Nanobody mutations against a GTPase IMAP family protein from Labeo rohita

The target is GTPase IMAP family member 7-like isoform X1 from Labeo rohita, possibly a single domain of it: MSKEQPPQMRIVLLGSSVSENSLVGNFILGRAAFDSEAPPDVVERVTGRLKDRHVMIINSPQLLQTNISDHQITQTVRECVHLSDPGPHVIVLLLKH

The starting binder is a 121-residue nanobody (VHH): QVQLVESGGGLVQAGGSLRLSCAASGFTSSDLRLWWYRQAPGKEREWVAAIYSDLGRTWYADSVKGRFTISRDNAKNTVYLQMNSLKPEDTAVYYCNVKTYDEGGTLKNYWGQGTQVTVSA

A model of the two together, with the target as the first chain:
Amino acid sequence: MSKEQPPQMRIVLLGSSVSENSLVGNFILGRAAFDSEAPPDVVERVTGRLKDRHVMIINSPQLLQTNISDHQITQTVRECVHLSDPGPHVIVLLLKH
Amino acid sequence: QVQLVESGGGLVQAGGSLRLSCAASGFTSSDLRLWWYRQAPGKEREWVAAIYSDLGRTWYADSVKGRFTISRDNAKNTVYLQMNSLKPEDTAVYYCNVKTYDEGGTLKNYWGQGTQVTVSA
């Protein structure tokens, strides 16, 4: 690999809180890139840099909610897989304590 | 200079239809995230529909699924909200919102002035 640009790293953030997921995503990117007031069913894809690496973060703050329906799970998983094509490198689970 | 201009609101009978438009200009990026919100008197503003330019993805609030359709005309840089089977509960001021990134990669929100939709029984 003689290219100067690092490879794309695709990260999926799964959680149950829009505000907490946004804080983690913003921390990774070092900027206010995620909308902490977005509806939880919106899956956001944001690109940026972590150190010198190009990263893509797919944020799904609804998927780990206890009241999520099977239909919503299926739809959200399909969206995350599609947005992360050919698939994520890292999946981060933001669990409630 | 960013501008968002909504139009197409008005008075309509229950069961009727309206099409709202949001013309967006002055944005430096073609990767825009366009949203429709609404606010009824005495209520908090609520999300209605969104369209993202990346893959044409759309999202709808449960209260409008099957009745409202969001679409985009890229040539005119205009987003539409087709509202069918309108109910008195849809009465509200409808706002266009665009989310986009500044040069530093920070998400910024831009709001239109709103257009009134009134649905009579």
């Amino acid at each position: 690999m003689s290219k100067e640009q690092p490879p794309q790293m695709r990260i999926v953030l799964l959680g149950s809180s829009v505000s907490e997921n946004s804080l983690v995503g913003n921390f990774i990117l070092g900027r206010a890139a995620f909308d902490s007031e977005a509806p939880p069913d919106v899956v956001e894809r944001v690109t940026g840099r972590l150190k010198d690496r190009h990263v893509m973060i797919i944020n799904s703050p609804q998927l780990l909610q206890t009241n999520i329906s099977d239909h919503q799970i299926t739809q959200t998983v399909r969206e995350c897989v599609h947005l992360s094509d050919p698939g994520p490198h890292v999946i981060v689970l933001l669990l409630k304590h | 200079q960013v501008q968002l201009v909504e139009s197409g609101g008005g008075l309509v009978q229950a069961g009727g239809s309206l099409r709202l438009s949001c013309a967006a200009s002055g944005f430096t990026s073609s990767d825009l995230r366009l949203w429709w919100y609404r606010q009824a008197p005495g209520k908090e503003r609520e999300w209605v529909a969104a369209i993202y330019s990346d893959l044409g993805r759309t999202w709808y609030a449960d209260s409008v699924k099957g009745r409202f359709t969001i679409s985009r005309d890229n040539a005119k840089n205009t987003v539409y909200l087709q509202m069918n089977s309108l109910k008195p509960e849809d009465t509200a001021v409808y706002y266009c919102n665009v989310k986009t990134y500044d040069e530093g990669g920070t998400l910024k929100n831009y709001w239109g002035q709103g257009t009134q939709v009134t649905v009579s029984a």

The site examined here consists mostly of target loop residues: R31, A32, A33, F34, D35, E37, A38, P39, D41, V42 and V43. Strand residues E44, R45 and V46 and helix residues E79 and L83 complete it. Nonpolar side chains are thus interspersed with charged ones, most of them acidic.

All structures and binding outcomes described here come from computation, and none has been measured. Residues are numbered sequentially along each chain, not by an antibody scheme. Each mutant is made from, and compared with, the best design so far, called the parent. The first parent is the starting nanobody, which the prediction cannot place reliably on the target.

1. G104E, in the binder's CDR3, ranks about level with the parent. It puts a negatively charged side chain where there was none and restricts the backbone. Neither version has a dependable placement on the target, so there are no contacts to compare. The mutation is not carried forward.

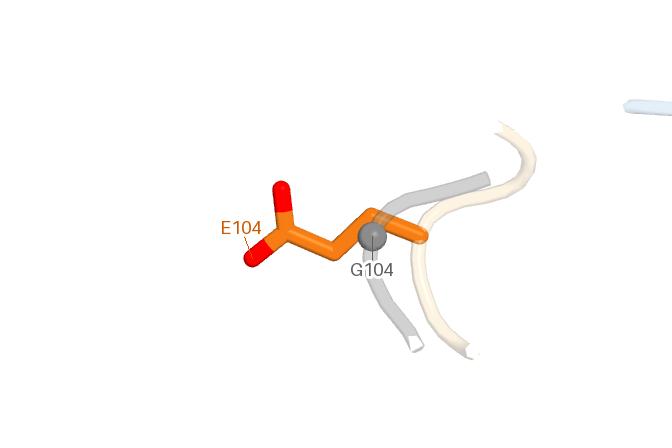
G104E is shown with the old residue in gray and the new one in orange, with no target residue (blue in the close-ups) near enough to be drawn. Here and below, any dashes link polar atoms that lie close in one sampled model; a bond that most other predictions lack is treated as absent in the text.

2. R57V, in CDR2, scores below the parent. A long, positively charged side chain that can donate hydrogen bonds gives way to a short, branched, nonpolar one. Losing charge and reach could matter against a largely acidic site, but this is only an inference, since the binding mode is uncertain for both designs. R57 stays.

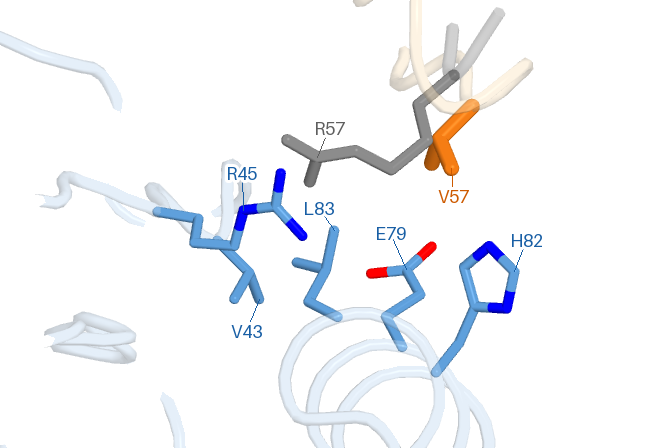
R57V is shown with target residues V43, R45, E79, H82 and L83.

3. L55M, in CDR2, comes out roughly even with the parent in the prediction. Methionine is close to leucine in size and hydrophobicity, though unbranched and more flexible. This conservative exchange leaves the nanobody's position on the target unresolved, and leucine is retained.

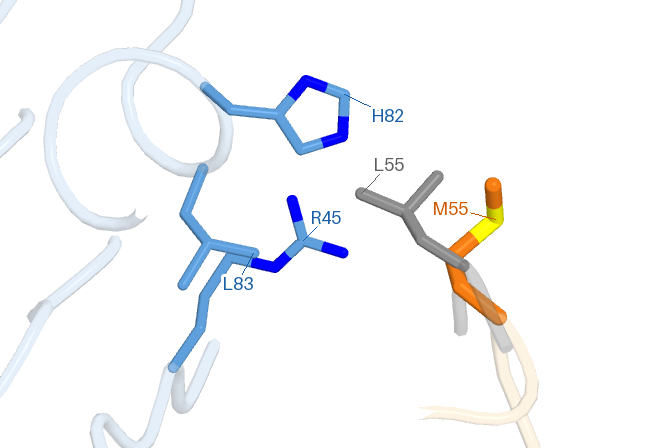
L55M is shown with target residues R45, H82 and L83.

4. G105D, in CDR3, ranks lower than the parent. Aspartate adds a negative charge close to the backbone and removes some of glycine's conformational freedom. Without a trustworthy pose for either design, these two possible costs cannot be separated. The parent keeps G105.

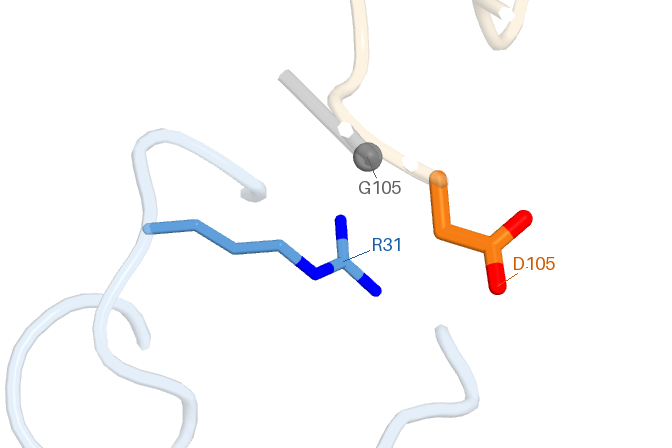
G105D is shown with target residue R31.

5. G105Y scores below the parent. The same CDR3 position now carries a large, neutral aromatic ring, and the complex remains poorly defined. Because tyrosine and aspartate both fall behind glycine, negative charge alone is an unlikely explanation. The mutant is set aside.

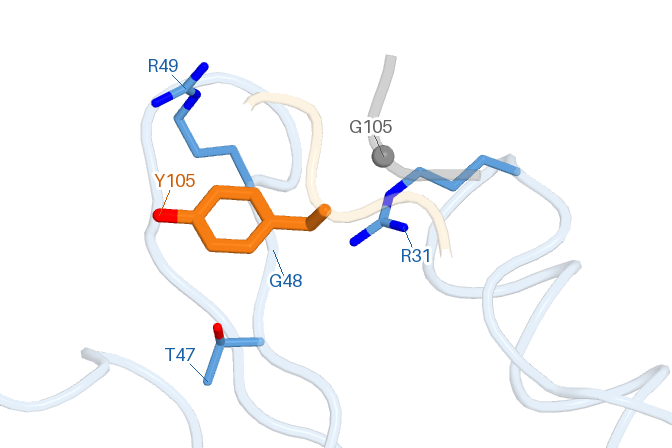
G105Y is shown with target residues R31, T47, G48 and R49.

6. L107F, further along CDR3, comes out behind in the prediction. The side chain stays hydrophobic, but a branched aliphatic group becomes a larger, flat ring. Size or shape may matter here, although neither design is placed firmly enough to reveal a clash or a lost contact. L107 stays.

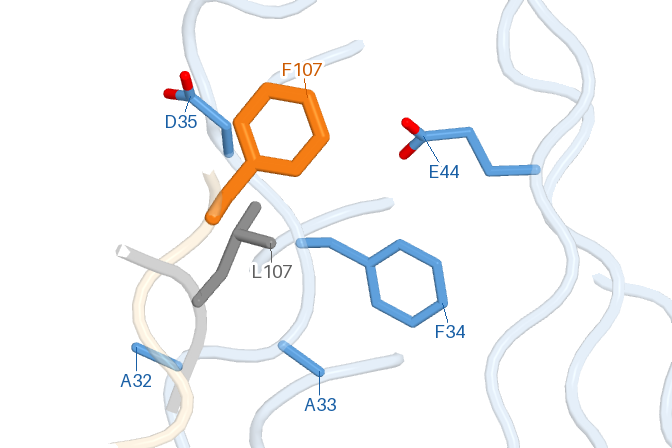
L107F is shown with target residues A32, A33, F34, D35 and E44.

7. L55G ranks lower than the parent and is dropped. It removes the CDR2 side chain altogether and loosens the backbone. No reliable contacts are available before or after. Since methionine is tolerated here, the position may need some side-chain bulk, or a backbone less mobile than glycine's.

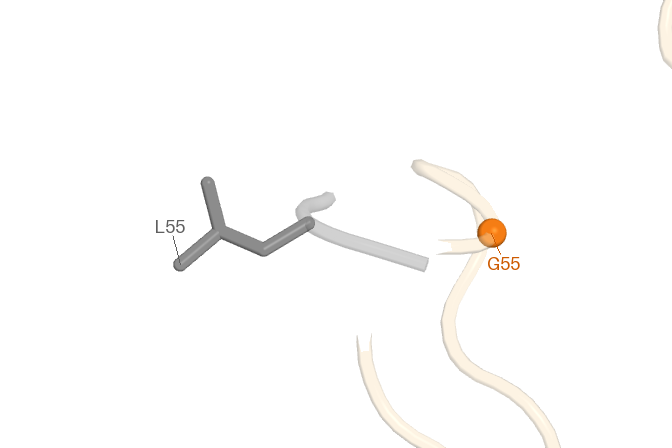
L55G is shown with the old binder laid onto the new pose and no target residue close enough to be drawn.

8. L55Y scores about the same as the parent. Tyrosine brings a ring and a hydroxyl to CDR2 without settling how the nanobody docks. Leucine, methionine and tyrosine perform alike while glycine trails, which suggests that having a substantial side chain matters more than its exact shape. L55 is kept.

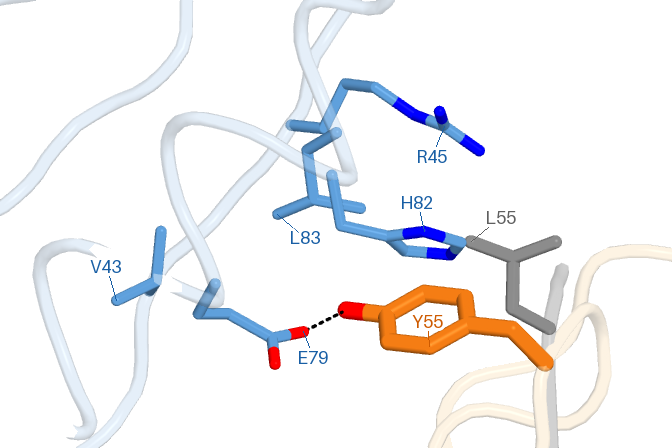
L55Y is shown with target residues V43, R45, E79, H82 and L83.

9. G105L comes out behind the parent in the prediction. With the placement still uncertain, no contact accounts for this. Acidic, aromatic and aliphatic replacements have all scored below glycine, so CDR3 plausibly needs either a backbone shape that glycine adopts easily or the absence of a side chain here. G105 remains.

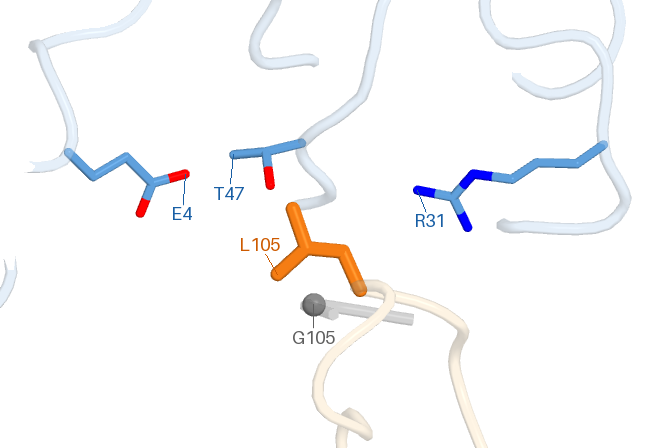
L105 of the G105L mutant is shown with target residues E4, R31 and T47, with the old binder laid onto the new pose.

10. Y101D, in CDR3, scores below the parent. A broad aromatic surface is exchanged for a small carboxylate. Lost packing or an unwelcome charge could be responsible, but neither design gives a complex clear enough to decide. Y101 is retained.

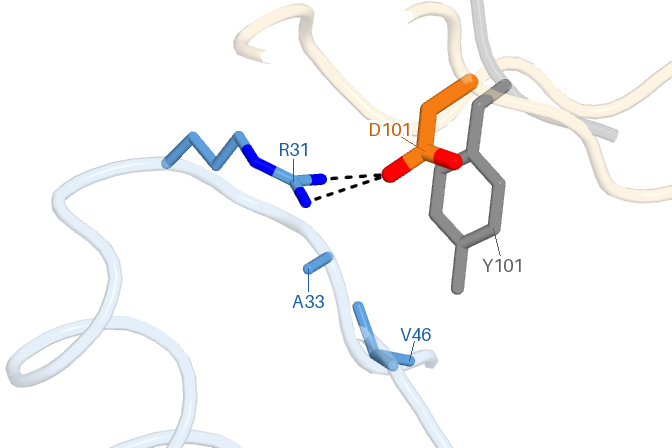
Y101D is shown with target residues R31, A33 and V46.

11. L107N ranks lower than the parent. Asparagine is branched at the same point as leucine but is polar and somewhat smaller. Together with L107F, this suggests a preference for both leucine's shape and its nonpolar character, although there is no dependable pose to confirm it. The starting design is still the parent.

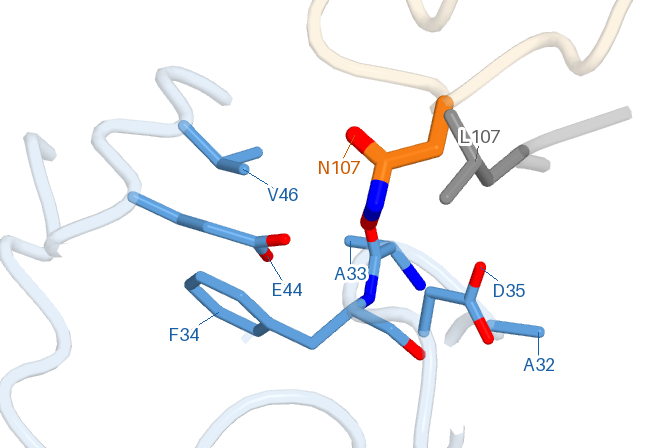
L107N is shown with target residues A32, A33, F34, D35, E44 and V46.

12. W35Y, in CDR1, scores above the parent. The tryptophan version has no reliable placement, whereas the mutant takes up a defined position with binder Y35 resting against P39 in the target loop. Aromatic rings make good partners for the ring of proline. Tryptophan is aromatic too, so the advantage may lie in tyrosine's smaller size letting the surfaces meet, though there are no earlier contacts to check this against. The W35Y mutant becomes the parent.

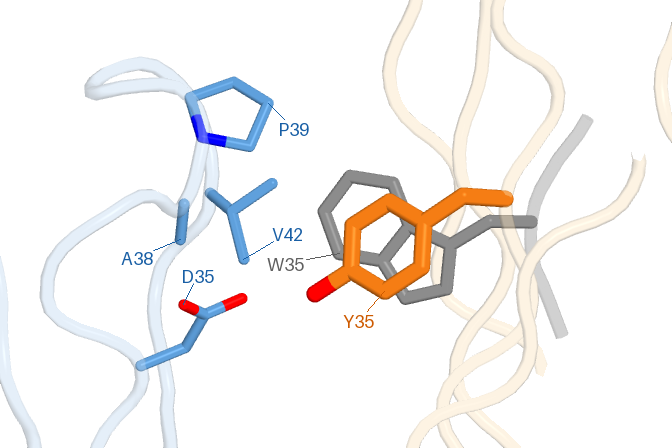
W35Y is shown with target residues D35, A38, P39 and V42.

13. Y52F, in CDR2, comes out far ahead of the parent in the prediction. Both the old and the new ring lie against target V42, so the contacts alone do not explain the size of the gain. The only chemical difference is the loss of the hydroxyl. One reading is that this group is costly to bury near a nonpolar valine, and that phenylalanine keeps the packing without that cost. The parent now carries W35Y/Y52F.

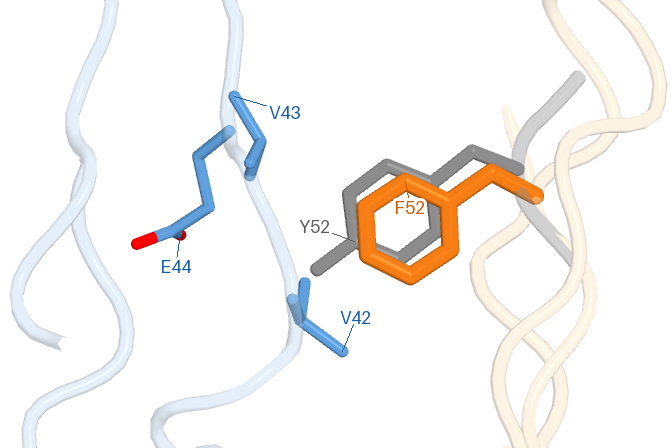
Y52F is shown with target residues V42, V43 and E44.

14. T100S, in CDR3, ranks lower than the parent. Neither threonine nor serine makes a consistent contact with the target, yet elsewhere binder W59 loses its packing against target V43. Serine keeps the hydroxyl but lacks the methyl branch that helps threonine favor an extended backbone. T100 may therefore support the interface indirectly, by holding the binder in shape, and it is kept.

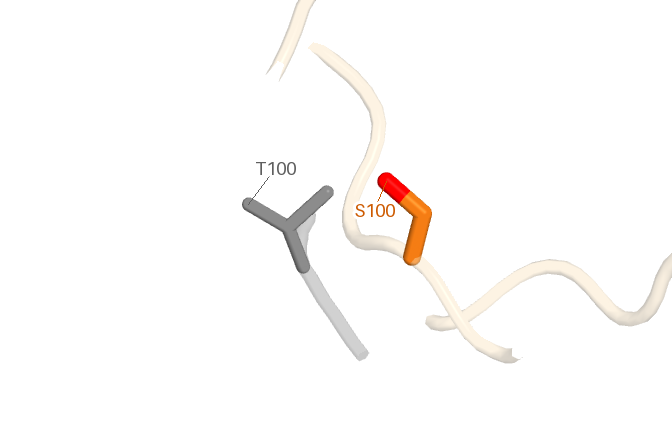
T100S is shown with no target residue near enough to be drawn.

15. A50D, in CDR2, scores far below the parent. The alanine only grazes target V42, and with aspartate in its place the nanobody can no longer be positioned with confidence. A likely reason is that a larger, charged group is forced into a tight nonpolar space, where it would shed water without gaining a partner. Even a residue with little direct contact can be strongly constrained. A50 stays.

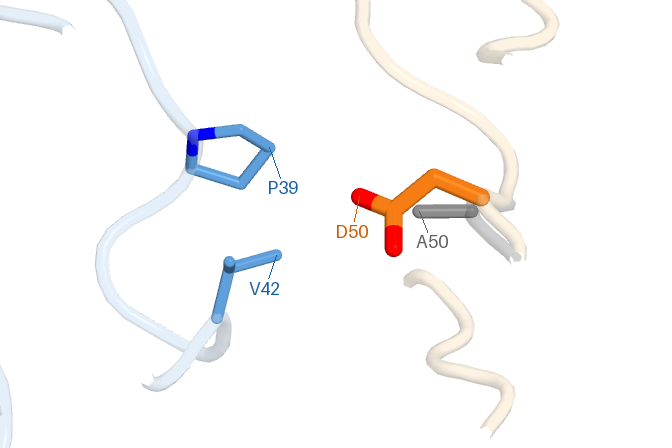
A50D is shown with target residues P39 and V42, with the mutant laid onto the earlier design's pose.

16. T106Q, in CDR3, ranks higher than the parent. Threonine makes only marginal contact with target A32, while glutamine forms a hydrogen bond to that residue's backbone. Alanine has no polar side chain, but its main chain is still available to a polar partner, and glutamine's greater length and terminal amide plausibly bring it within reach. The mutation is carried forward, making the parent W35Y/Y52F/T106Q.

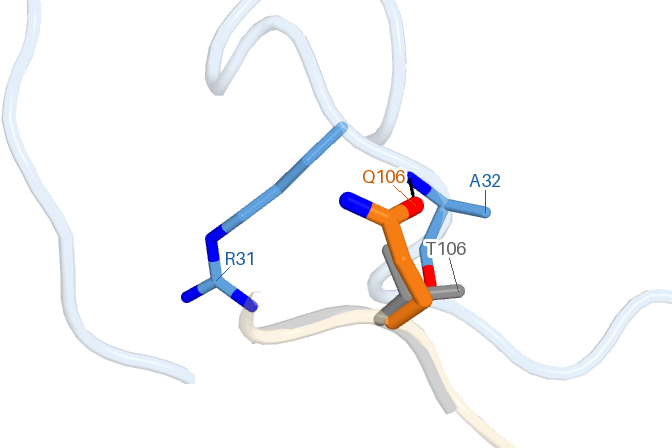
T106Q is shown with target residues R31 and A32.

17. D54Y, in CDR2, comes out far behind in the prediction. The parent's aspartate forms a salt bridge with target R45. Tyrosine instead lies against R45 and hydrogen bonds to its backbone, and binder L55 gains packing against target L83. Meanwhile, binder R33 stops packing against target E44, and binder R57 loses both its hydrogen bond to the target V43 backbone and its packing against L83. The new contacts apparently cannot make up for the missing charge pair and the disturbance to neighboring residues. D54 is retained.

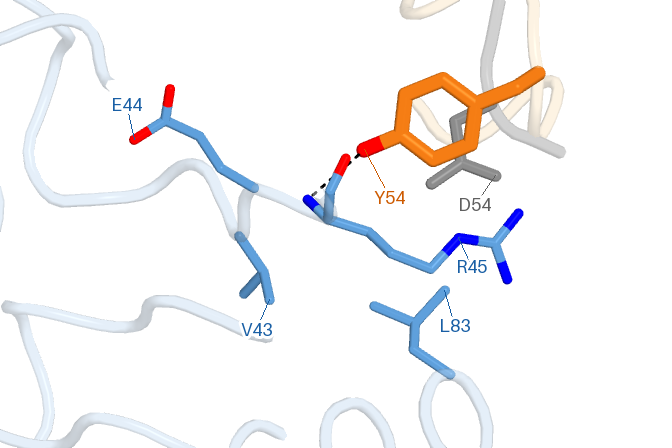
D54Y is shown with target residues V43, E44, R45 and L83.

18. R57L, in CDR2, ranks far lower than the parent. Arginine hydrogen bonds to the backbone of target V43, forms a salt bridge with target E79 and packs against target L83, linking the loop to the helix. Leucine packs against E79 and L83 but can make neither polar interaction. The drop comes even though binder L55 gains contact with L83 and binder W59 gains both packing and a hydrogen bond with E79. Arginine's charged, hydrogen-bonding tip seems to be the important part, which also fits R57V in the starting design. R57 stays.

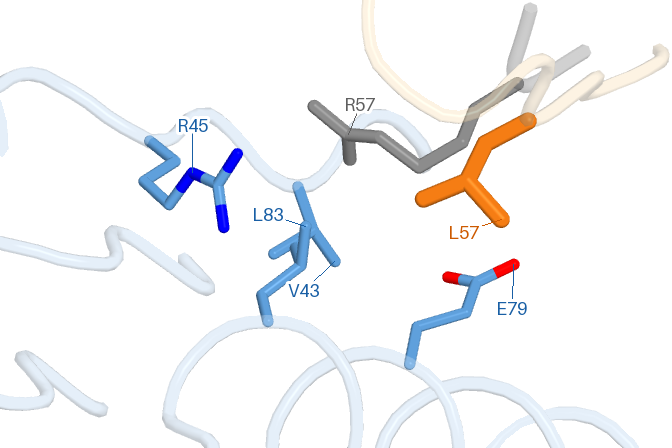
R57L is shown with target residues V43, R45, E79 and L83.

19. Q106M, in CDR3, scores below the parent. Methionine lies against target R31 and A32, but the hydrogen bond to the A32 backbone is gone. It has a reach similar to glutamine's without the amide, whereas threonine is polar but short. Glutamine ranks above both, suggesting that this position benefits from length and hydrogen bonding together. Q106 is kept.

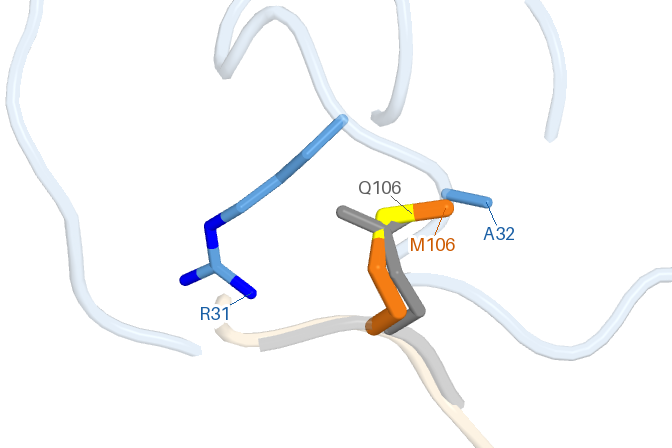
Q106M is shown with target residues R31 and A32.

The best design overall is W35Y/Y52F/T106Q, which ranks far higher than the starting nanobody and has a confidently predicted interface. Its sequence is: QVQLVESGGGLVQAGGSLRLSCAASGFTSSDLRLYWYRQAPGKEREWVAAIFSDLGRTWYADSVKGRFTISRDNAKNTVYLQMNSLKPEDTAVYYCNVKTYDEGGQLKNYWGQGTQVTVSA

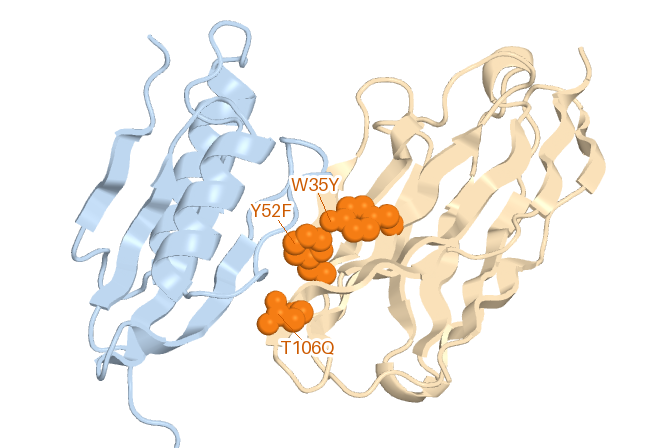
The whole final complex is shown with the target in pale blue, the binder in pale orange and the side chains changed by W35Y/Y52F/T106Q as orange spheres.

The predictions favor a binder that covers the target stretch from P39 to E44 with aromatic side chains. Binder Y35 meets target P39, framework W47 meets P39 and D41, and F52 meets V42 and E44. Binder W59 lies along target D41, V42 and V43 and hydrogen bonds to the D41 backbone. The choice of ring matters, with tyrosine preferred to tryptophan at position 35 and phenylalanine strongly preferred to tyrosine at 52. Beside target V42, binder position 50 does far better as a small, nonpolar alanine than as an aspartate.

Around this patch, the modelled interface pairs opposite charges: binder R33 with target E44, binder D54 with target R45, binder R57 with target E79, and binder K99 with target D35. The mutants support an acid at 54 and arginine at 57. The roles of binder R33, W47, W59 and K99 rest on the predicted structure alone, since these positions are not varied.

In CDR3, the predictions favor hydrogen bonds to the target loop from R31 to A33, mostly to its main chain. Binder Y101 packs against target A33 and bonds to its backbone, and the long, polar Q106 bonds to the backbone of target A32. Binder L107 pairs backbone to backbone with A32 while packing against target A33 and D35, and the backbone of binder G105 bonds to target R31. Glycine at 105, tyrosine at 101 and leucine at 107 outrank their tested replacements, although those comparisons come from designs without a reliable pose.

The changes predicted to cost most are putting an acid at binder position 50 and trading the salt bridge at 54 or 57 for extra packing. The predictions also disfavor glycine at 55, serine in place of threonine at 100, and methionine in place of the hydrogen-bonding glutamine at 106.